Side-chain replacements in an antibody Fv against a bacterial Ig-like domain-containing protein

The target was a bacterial Ig-like domain-containing protein, or one domain of it: MASCKVYVNVMAEFTKDGRLLPRSFIWKDGQVYEIQRVTDVRRAASLKAGGVGIRYTCIVNGRESHLFYEDNNMWFVEER

The starting Fv, with each chain numbered sequentially, was: VH: EVQLVQSGAEVKKPGASVKVSCKASGYTFTDYSMHWVRQAPGQGLEWIGGIDPDDGEAFYRRKFQGRVTMTADTSTSTVYMELSSLRSEDTAVYYCARTGTPDSLYFGYWGQGTLVTVSS VL: DVQVTQSPSSLSASVGDRVTITCRSSQSLTLAGNLTLLSWYLHKPGKAPQLLIYEATKRASGVPDRFSGSGSGTDFTLTISSLQPEDFATYYCQQDYKLPLTFGQGTKVEIK

Predicted complex (target, then binder):
């Protein structure tokens, strides 16, 4: 089964040097998950989404997670 | 080694259709989108559209919507572009192009080009 | 749609010259402050285009280091630090921020 998108609320920092960094998100269980750090930021283009997309590699509870940002200011996590 | 090999040149009359093929090798065909870009004589490069060969879904520039169809055959690792209702201004070299990475839309690899000439 | 416009349309230069070509976008191509979604291609008659630069500043594999890209937001530059005989060609910028993918009109670099 392919992954599915789970759209989540994200608290993000817009830094003074022009970066957008996610800091926490609210999972579908209603709990807030803190992002300990962002270790990678890369392009994640999709033809279906019209091209735009960024994948953040985040450390959450000591584990690696991917959080995706779209240009309409929506964020999602892939659930496998 | 990534290779994109296109079908040969075509001469067509206005109102006809043309179908150009692009056979891919040297990589996992379904991991990358394939795109078509043309160059008419004396003109720049123009994106026509692209296809995701994993699910066969294609997306076209608006001016070609209704006249272009892109398909992918995963068993032969080949993408096709069909352009119908040809006009003289469709005379161009048509290139297939593969993205640089699975997650990007810049073009790292190009076919050799296929000249399509539309004349009465 | 995102438009990209190049300047100049053509230029004449000699071997050894420093050449700059500019590309301007109708909207910002920078995502998340550090991803800038513009590429540059070299194109010679009878040949396929060749990728030179992606993500505004990153050199594609096998591209000589005399080619460099710079810029962010809406304004971008391709620089050839010392023009070589094989560099006489037409150069295109391309945005890959969103569909439809669009190219600049091209800049022809000719021998003086």
């Amino acid at each position: 089964m392919a992954s599915c998108k789970v759209y989540v609320n994200v608290m993000a920092e817009f830094t003074k040097d022009g970066r957008l960094l996610p800091r926490s998100f609210i999972w579908k269980d209603g709990q807030v998950y803190e992002i300990q750090r962002v270790t990678d930021v890369r392009r994640a283009a999709s033809l279906k989404a019209g091209g735009v997309g960024i994948r953040y590699t985040c450390i959450v509870n000591g584990r690696e997670s991917h959080l995706f940002y779209e240009d309409n200011n929506m964020w999602f996590v892939e659930e496998r | 080694e990534v290779q994109l090999v296109q079908s040969g040149a075509e001469v067509k009359k206005p109102g006809a259709s043309v179908k150009v093929s692009c056979k891919a090798s040297g990589y996992t065909f379904t991991d990358y989108s394939m795109h078509w870009v043309r160059q008419a004589p004396g003109q720049g490069l123009e994106w026509i559209g692209g296809i995701d060969p994993d699910d066969g879904e294609a997306f076209y520039r608006r001016k070609f919507q209704g006249r272009v169809t892109m398909t992918a055959d995963t068993s032969t690792s080949t993408v096709y572009m069909e352009l119908s209702s040809l006009r003289s201004e469709d005379t161009a070299v048509y290139y297939c192009a593969r993205t640089g990475t699975p997650d990007s839309l810049y073009f790292g690899y190009w076919g050799q080009g296929t000249l399509v000439t539309v004349s009465s | 749609d995102v438009q990209v416009t190049q300047s100049p349309s053509s230029l004449s230069a000699s071997v050894g010259d420093r050449v700059t070509i500019t590309c301007r976008s109708s909207q910002s191509l920078t995502l998340a402050g550090n991803l800038t979604l513009l590429s540059w291609y070299l194109h010679k008659p009878g040949k396929a285009p060749q990728l030179l630069i992606y993500e505004a500043t990153k050199r594609a594999s096998g591209v000589p280091d005399r080619f460099s890209g710079s810029g962010s937001g809406t304004d971008f530059t391709l620089t050839i630090s010392s023009l070589q005989p094989e560099d006489f060609a037409t150069y295109y910028c391309q945005q890959d921020y969103k569909l439809p993918l669009t190219f600049g009109q091209g800049t022809k670099v000719e021998i003086k």

All structures and binding effects described here were predicted by computation, and none is an experimental observation.

Step 1, light K98R, ranked about the same as the starting design, which remained the baseline. Light Lys98 in CDR-L3 had rested against target Val52. Arginine kept that contact and added a salt bridge to target Asp71, but the new charge pair brought no evident advantage in this setting.

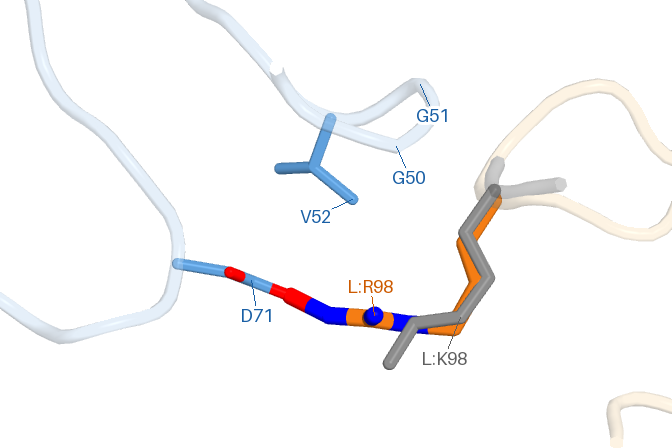
Light K98R near target Gly50, Gly51, Val52 and Asp71, with the old side chain gray, the new one orange and the target residues blue. The close-ups each come from a single predicted structure, whose polar contacts are dashed; the discussion ignores those that don't recur across predictions.

Step 2, light N34I, ranked far better and became the baseline. In CDR-L1, asparagine had only grazed target Val41, whereas isoleucine settled against target Arg19, Val41 and Tyr56. Neighboring light Leu35 also reached Val41, although light Asp96 lost its salt bridge to target Arg43. A branched hydrocarbon probably suited this patch better than a polar amide, since valine, a tyrosine ring and the stem of an arginine all offer nonpolar surface.

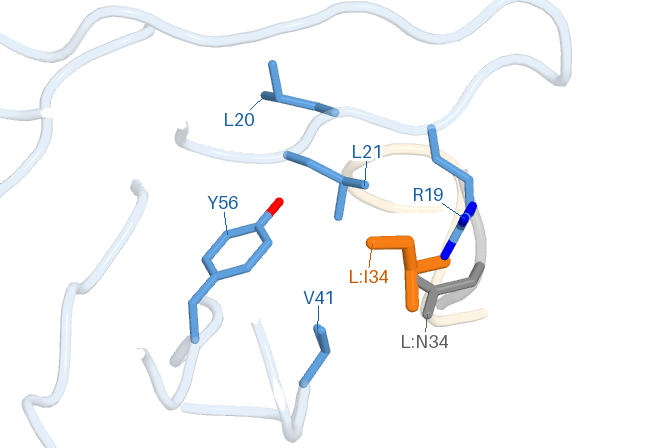
Light N34I with target Arg19, Leu20, Leu21, Val41 and Tyr56.

In step 3, heavy L105Y ranked worse than the new baseline and was dropped. The CDR-H3 leucine had lain against target Ala45 and Gly51. Tyrosine instead met target Arg43 and Leu47 and hydrogen bonded to Ser46 and the Leu47 backbone. Heavy Asp52 gained a salt bridge to target Lys48, but heavy Ser33 and Phe59 left Leu47, and heavy Asp103 left target Ala44. The larger ring apparently made its new bonds at the expense of the surrounding fit.

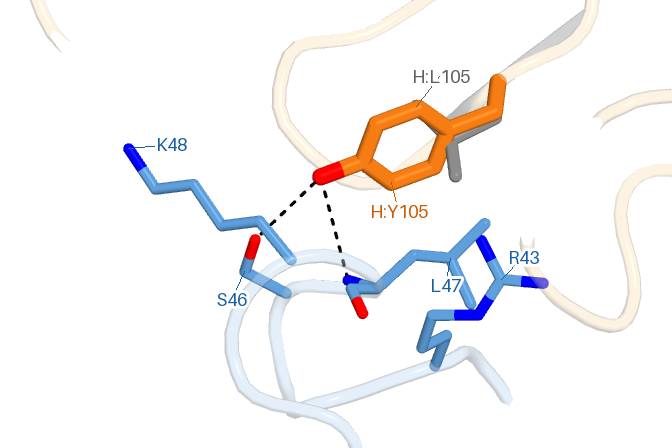
Heavy L105Y with target Arg43, Ser46, Leu47 and Lys48, the old binder laid onto the new pose.

Light Y97R, in step 4, ranked worse and was not kept. Tyrosine at this CDR-L3 position had covered target Val52 and made a backbone hydrogen bond to target Arg43. Arginine exchanged those for a salt bridge to target Asp71, and heavy Ser33 lost touch with target Leu47. The charge pair seemed a poor substitute for the aromatic ring's fit.

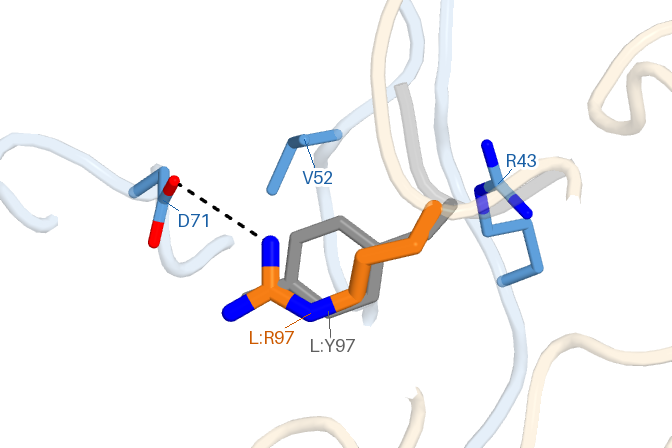
Light Y97R with target Arg43, Val52 and Asp71.

Step 5, light L37M, left the ranking essentially unchanged, so the baseline kept leucine. Either side chain at this CDR-L1 position leaned on target Arg43, consistent with their similar size and nonpolar character. The contact between heavy Ser33 and target Leu47 disappeared at no apparent cost.

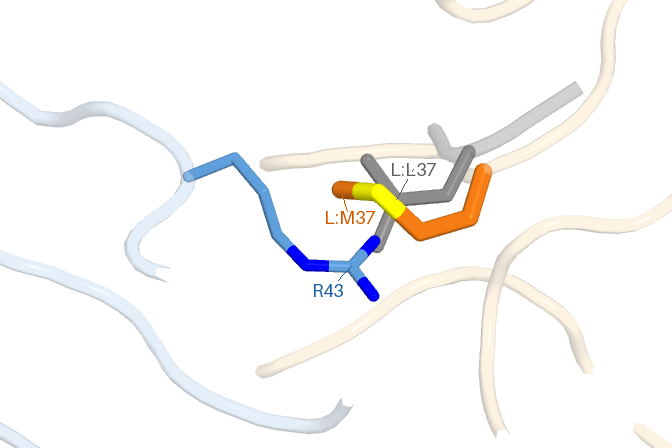
Light L37M beside target Arg43.

Step 6 repeated light K98R, now alongside light Ile34; it ranked better and was carried forward. In this baseline the lysine had only brushed target Gly50, Gly51 and Val52. Arginine sat against Val52 and formed a salt bridge with target Asp71. Light Asp96 also recovered its salt bridge to target Arg43, and light Tyr97 its main-chain hydrogen bond with Val52. The replacement may have helped here because it restored CDR-L3 contacts that had still been intact at step 1.

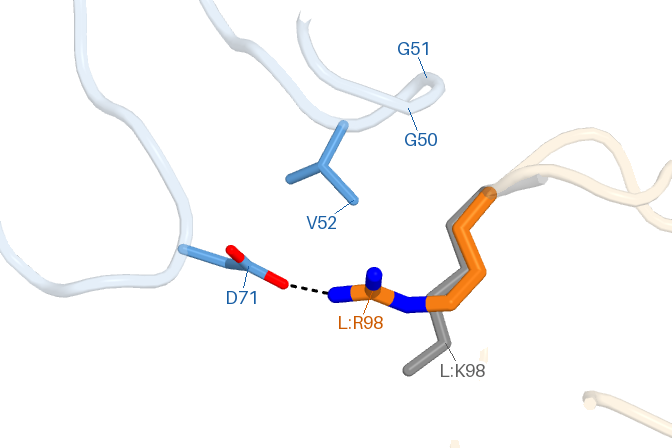
Light K98R with target Gly50, Gly51, Val52 and Asp71.

With heavy S33V in step 7, the design ranked worse, and serine stayed. The CDR-H1 serine had touched target Leu47, but valine found no lasting contact despite being more hydrophobic. Heavy Phe59 came away from Leu47, heavy Asp103 lost its main-chain hydrogen bond with target Ala45, and heavy Leu105 traded Ala45 for target Arg43. The branched side chain may have disturbed how this target loop sat against the heavy chain.

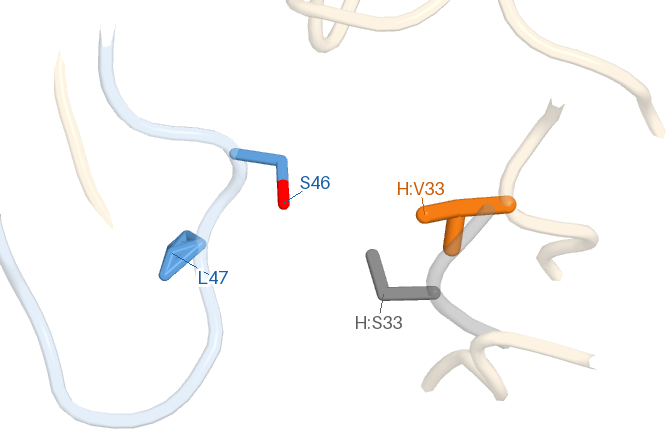
Heavy S33V near target Ser46 and Leu47.

Step 8, light Y97H, ranked far worse and was discarded. Histidine preserved the main-chain hydrogen bond with target Val52, but neither tyrosine's packing against that residue nor its backbone bond to target Arg43. Light Leu31 and Leu35 also parted from target Gly53 and Arg43, respectively, while heavy Asp52 gained a salt bridge to target Lys48. The smaller, more polar ring probably could not fill the space tyrosine had occupied.

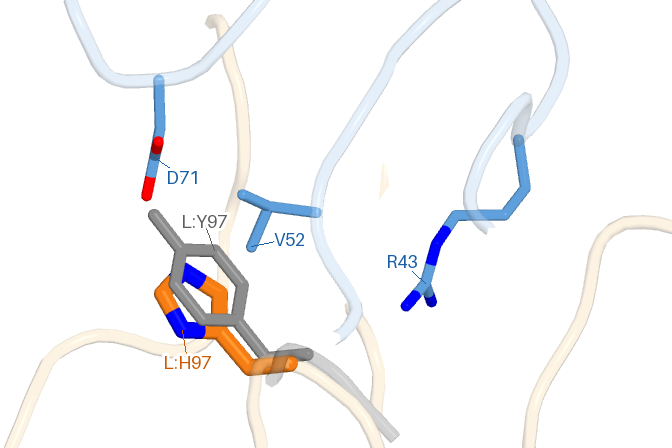
Light Y97H with target Arg43, Val52 and Asp71.

The replacement in step 9, light R98Y, ranked far worse, leaving the baseline as it was. Arginine had engaged target Val52 and Asp71, whereas tyrosine held on to nothing consistently. Heavy Asp103 and Leu105 both lost target Ala45, and new contacts elsewhere, including those of light Leu31 with target Tyr69 and Asp71, did not compensate. A flexible, positive side chain seemed to suit this spot near an aspartate much better than a rigid, neutral ring.

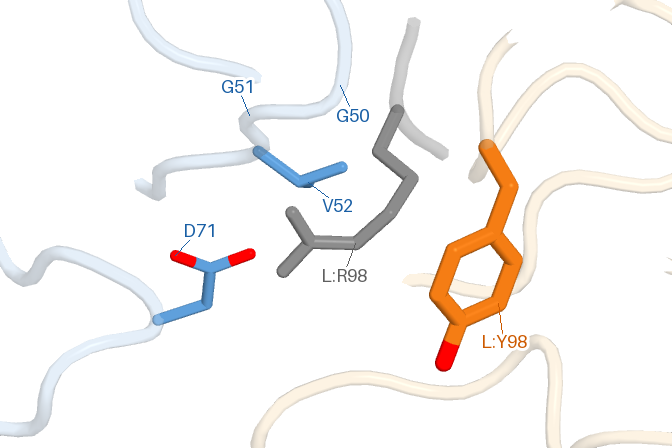
Light R98Y with target Gly50, Gly51, Val52 and Asp71.

Heavy D52T ranked worse in step 10 and was set aside. The CDR-H2 aspartate had scarcely reached target Leu47; threonine made fuller contact, and heavy Leu105 joined it there. However, heavy Ser33 lost Leu47 and light Tyr97 lost its main-chain bond with target Val52. Removing a negative charge may also have mattered, since Asp52 had paired with target Lys48 in some other models, including that of the starting design.

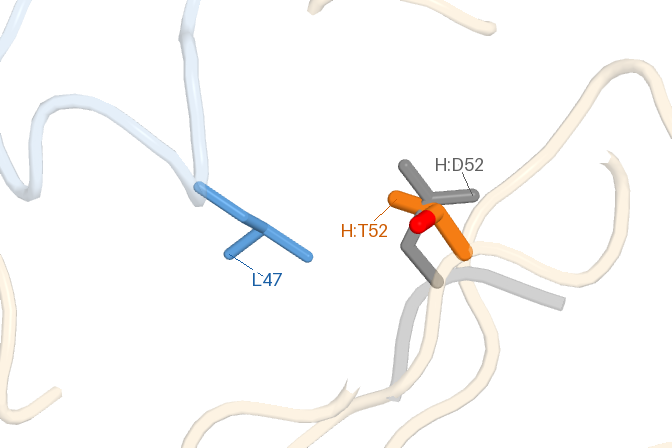
Heavy D52T beside target Leu47.

Step 11 tried light Y97R again, now next to light Arg98, and it ranked far worse, so tyrosine remained. Arginine formed a salt bridge to target Asp71 and kept the main-chain bond with target Val52, but gave up the packing against Val52 and the backbone bond to target Arg43. Heavy Ser33 and Asp103 drew away from target Leu47 and Ala44, respectively. Every replacement of Tyr97 had caused the same local losses, suggesting that its ring helped position CDR-L3.

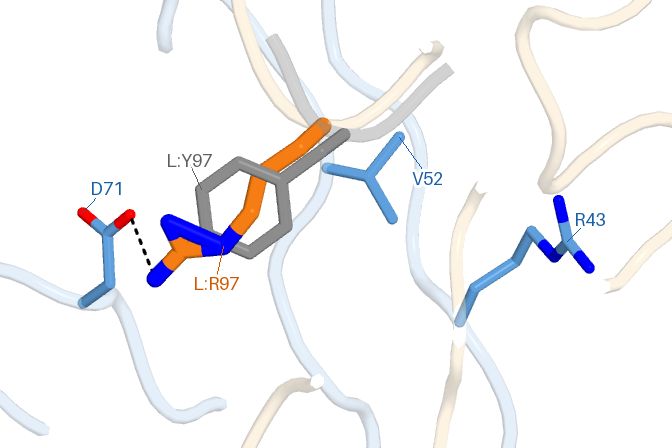
Light Y97R shown against target Arg43, Val52 and Asp71.

In step 12, light L99F ranked worse and was not adopted. Phenylalanine retained the CDR-L3 leucine's contacts with target Leu47 and Gly50, including the main-chain hydrogen bond to Gly50, and extended to Gly51. Meanwhile light Tyr97 lost its main-chain bond with target Val52, and heavy Ser33 lost Leu47. The extra bulk may have nudged nearby residues out of alignment.

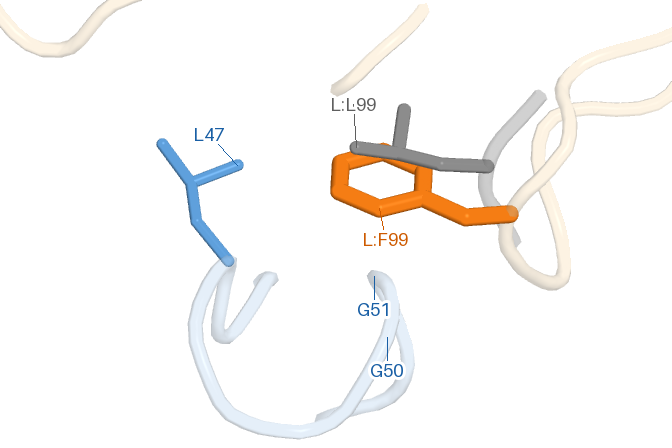
Light L99F with target Leu47, Gly50 and Gly51.

Light L37D, in step 13, ranked far worse, and the baseline stood. Like leucine, aspartate lay against target Arg43, and it added a salt bridge there. Light Tyr97, however, lost its backbone hydrogen bonds to target Arg43 and Val52. Given that methionine had been tolerated, the position probably favored nonpolar cover for the arginine. A carboxylate is costly to remove from water and could have redirected Arg43.

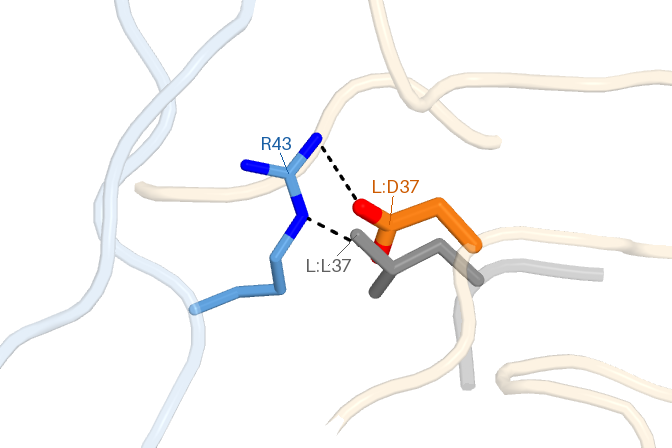
Light L37D beside target Arg43.

Step 14, light L31V, ranked better and became the baseline. The CDR-L1 leucine had contacted target Val52, Gly53 and Ile54, while valine sat against Ile54 and Tyr69. The shorter branched side chain may have fitted these strand residues more snugly. The gain came even though heavy Ser33 lost target Leu47, light Leu35 lost target Arg43, and the salt bridge from light Asp96 to Arg43 opened, so the contacts explained it only in part.

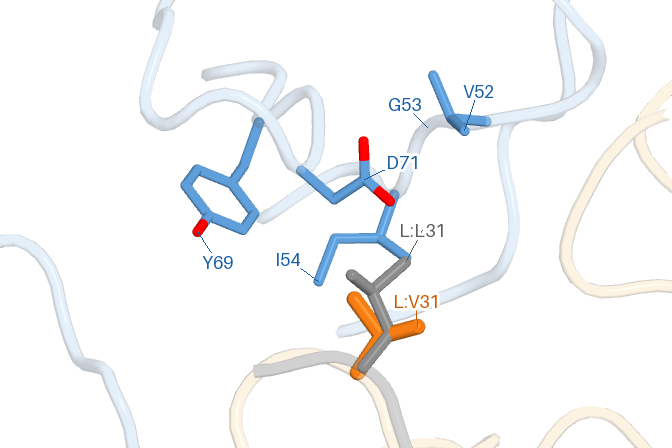
Light L31V with target Val52, Gly53, Ile54, Tyr69 and Asp71.

With heavy D103E in step 15, the design ranked far worse, and aspartate was retained. In CDR-H3, aspartate had touched target Ala44 and shared a main-chain hydrogen bond with Ala45. Glutamate met target Arg43 and Ala44 but lacked that bond. Heavy Leu105 lost Ala45, light Val31 lost target Tyr69, and light Tyr97 lost its backbone bond to Arg43, although the light Asp96 salt bridge returned. With the charge unchanged, the added length was the likely cause.

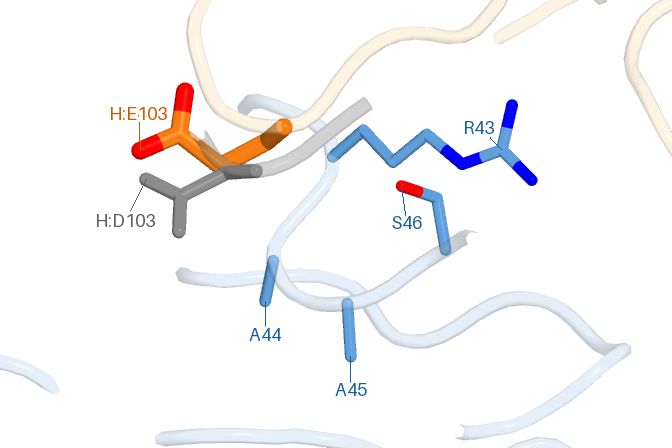
Heavy D103E with target Arg43, Ala44, Ala45 and Ser46.

Step 16, light D96Y, ranked far worse and was not carried forward. Both residues at this CDR-L3 position made the backbone hydrogen bond to target Arg43, and heavy Ser104 gained a contact with that arginine. The contacts did not account for the drop, though added bulk or the loss of negative charge near Arg43 could have contributed.

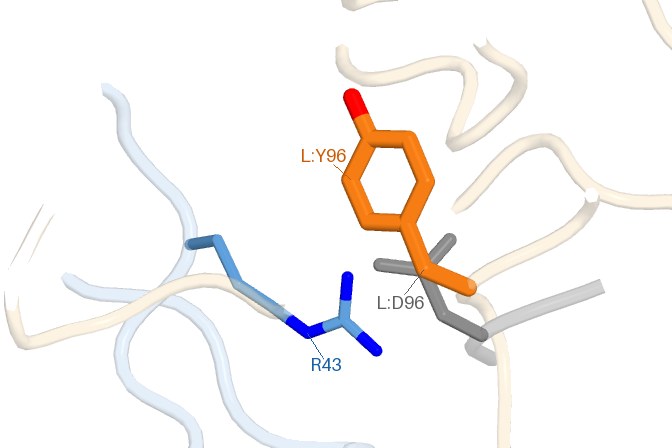
Light D96Y beside target Arg43.

The best design was the baseline from step 14, carrying light L31V/N34I/K98R and an unchanged heavy chain. It ranked far better than the start, and its interface was predicted with confidence. Its sequence was: VH: EVQLVQSGAEVKKPGASVKVSCKASGYTFTDYSMHWVRQAPGQGLEWIGGIDPDDGEAFYRRKFQGRVTMTADTSTSTVYMELSSLRSEDTAVYYCARTGTPDSLYFGYWGQGTLVTVSS VL: DVQVTQSPSSLSASVGDRVTITCRSSQSLTVAGILTLLSWYLHKPGKAPQLLIYEATKRASGVPDRFSGSGSGTDFTLTISSLQPEDFATYYCQQDYRLPLTFGQGTKVEIK

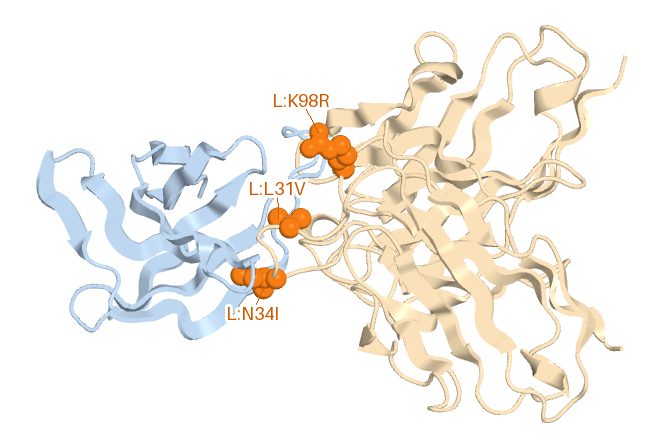
The whole final complex, with the target pale blue, the binder pale orange and the side chains of light L31V/N34I/K98R as orange spheres.

Against the target's strands, the predictions favored aliphatic side chains in CDR-L1. Light Ile34, beside target Arg19 and Val41, gave the largest gain in predicted binding. Light Val31 covered target Ile54 and Tyr69, light Leu35 lay along target Val41, Arg42 and Ile54, and either leucine or methionine served at light position 37 beside target Arg43.

In CDR-L3 they favored light Asp96 and Tyr97, both with backbone hydrogen bonds to target Arg43; in the final model the tyrosine rested against target Asp71. Once light Ile34 was present, arginine was preferred at light position 98, spanning target Val52 and Asp71, and light Leu99 fitted target Leu47 and Gly50. On the heavy chain, the short Asp103 and aliphatic Leu105 were favored around target Ala45. Heavy Asp55 and Glu57 paired with target Lys48, and heavy Phe59 covered target Leu47 and Lys48, though these positions were never varied.

The predictions disfavored larger side chains at heavy positions 33, 103 and 105 and light positions 96 and 99. They also disfavored threonine at heavy 52, aspartate at light 37, histidine or arginine at light 97, and tyrosine at light 98. A new salt bridge was not enough on its own, and the replacements that cost the backbone hydrogen bond to target Arg43 or Ala45 all ranked worse.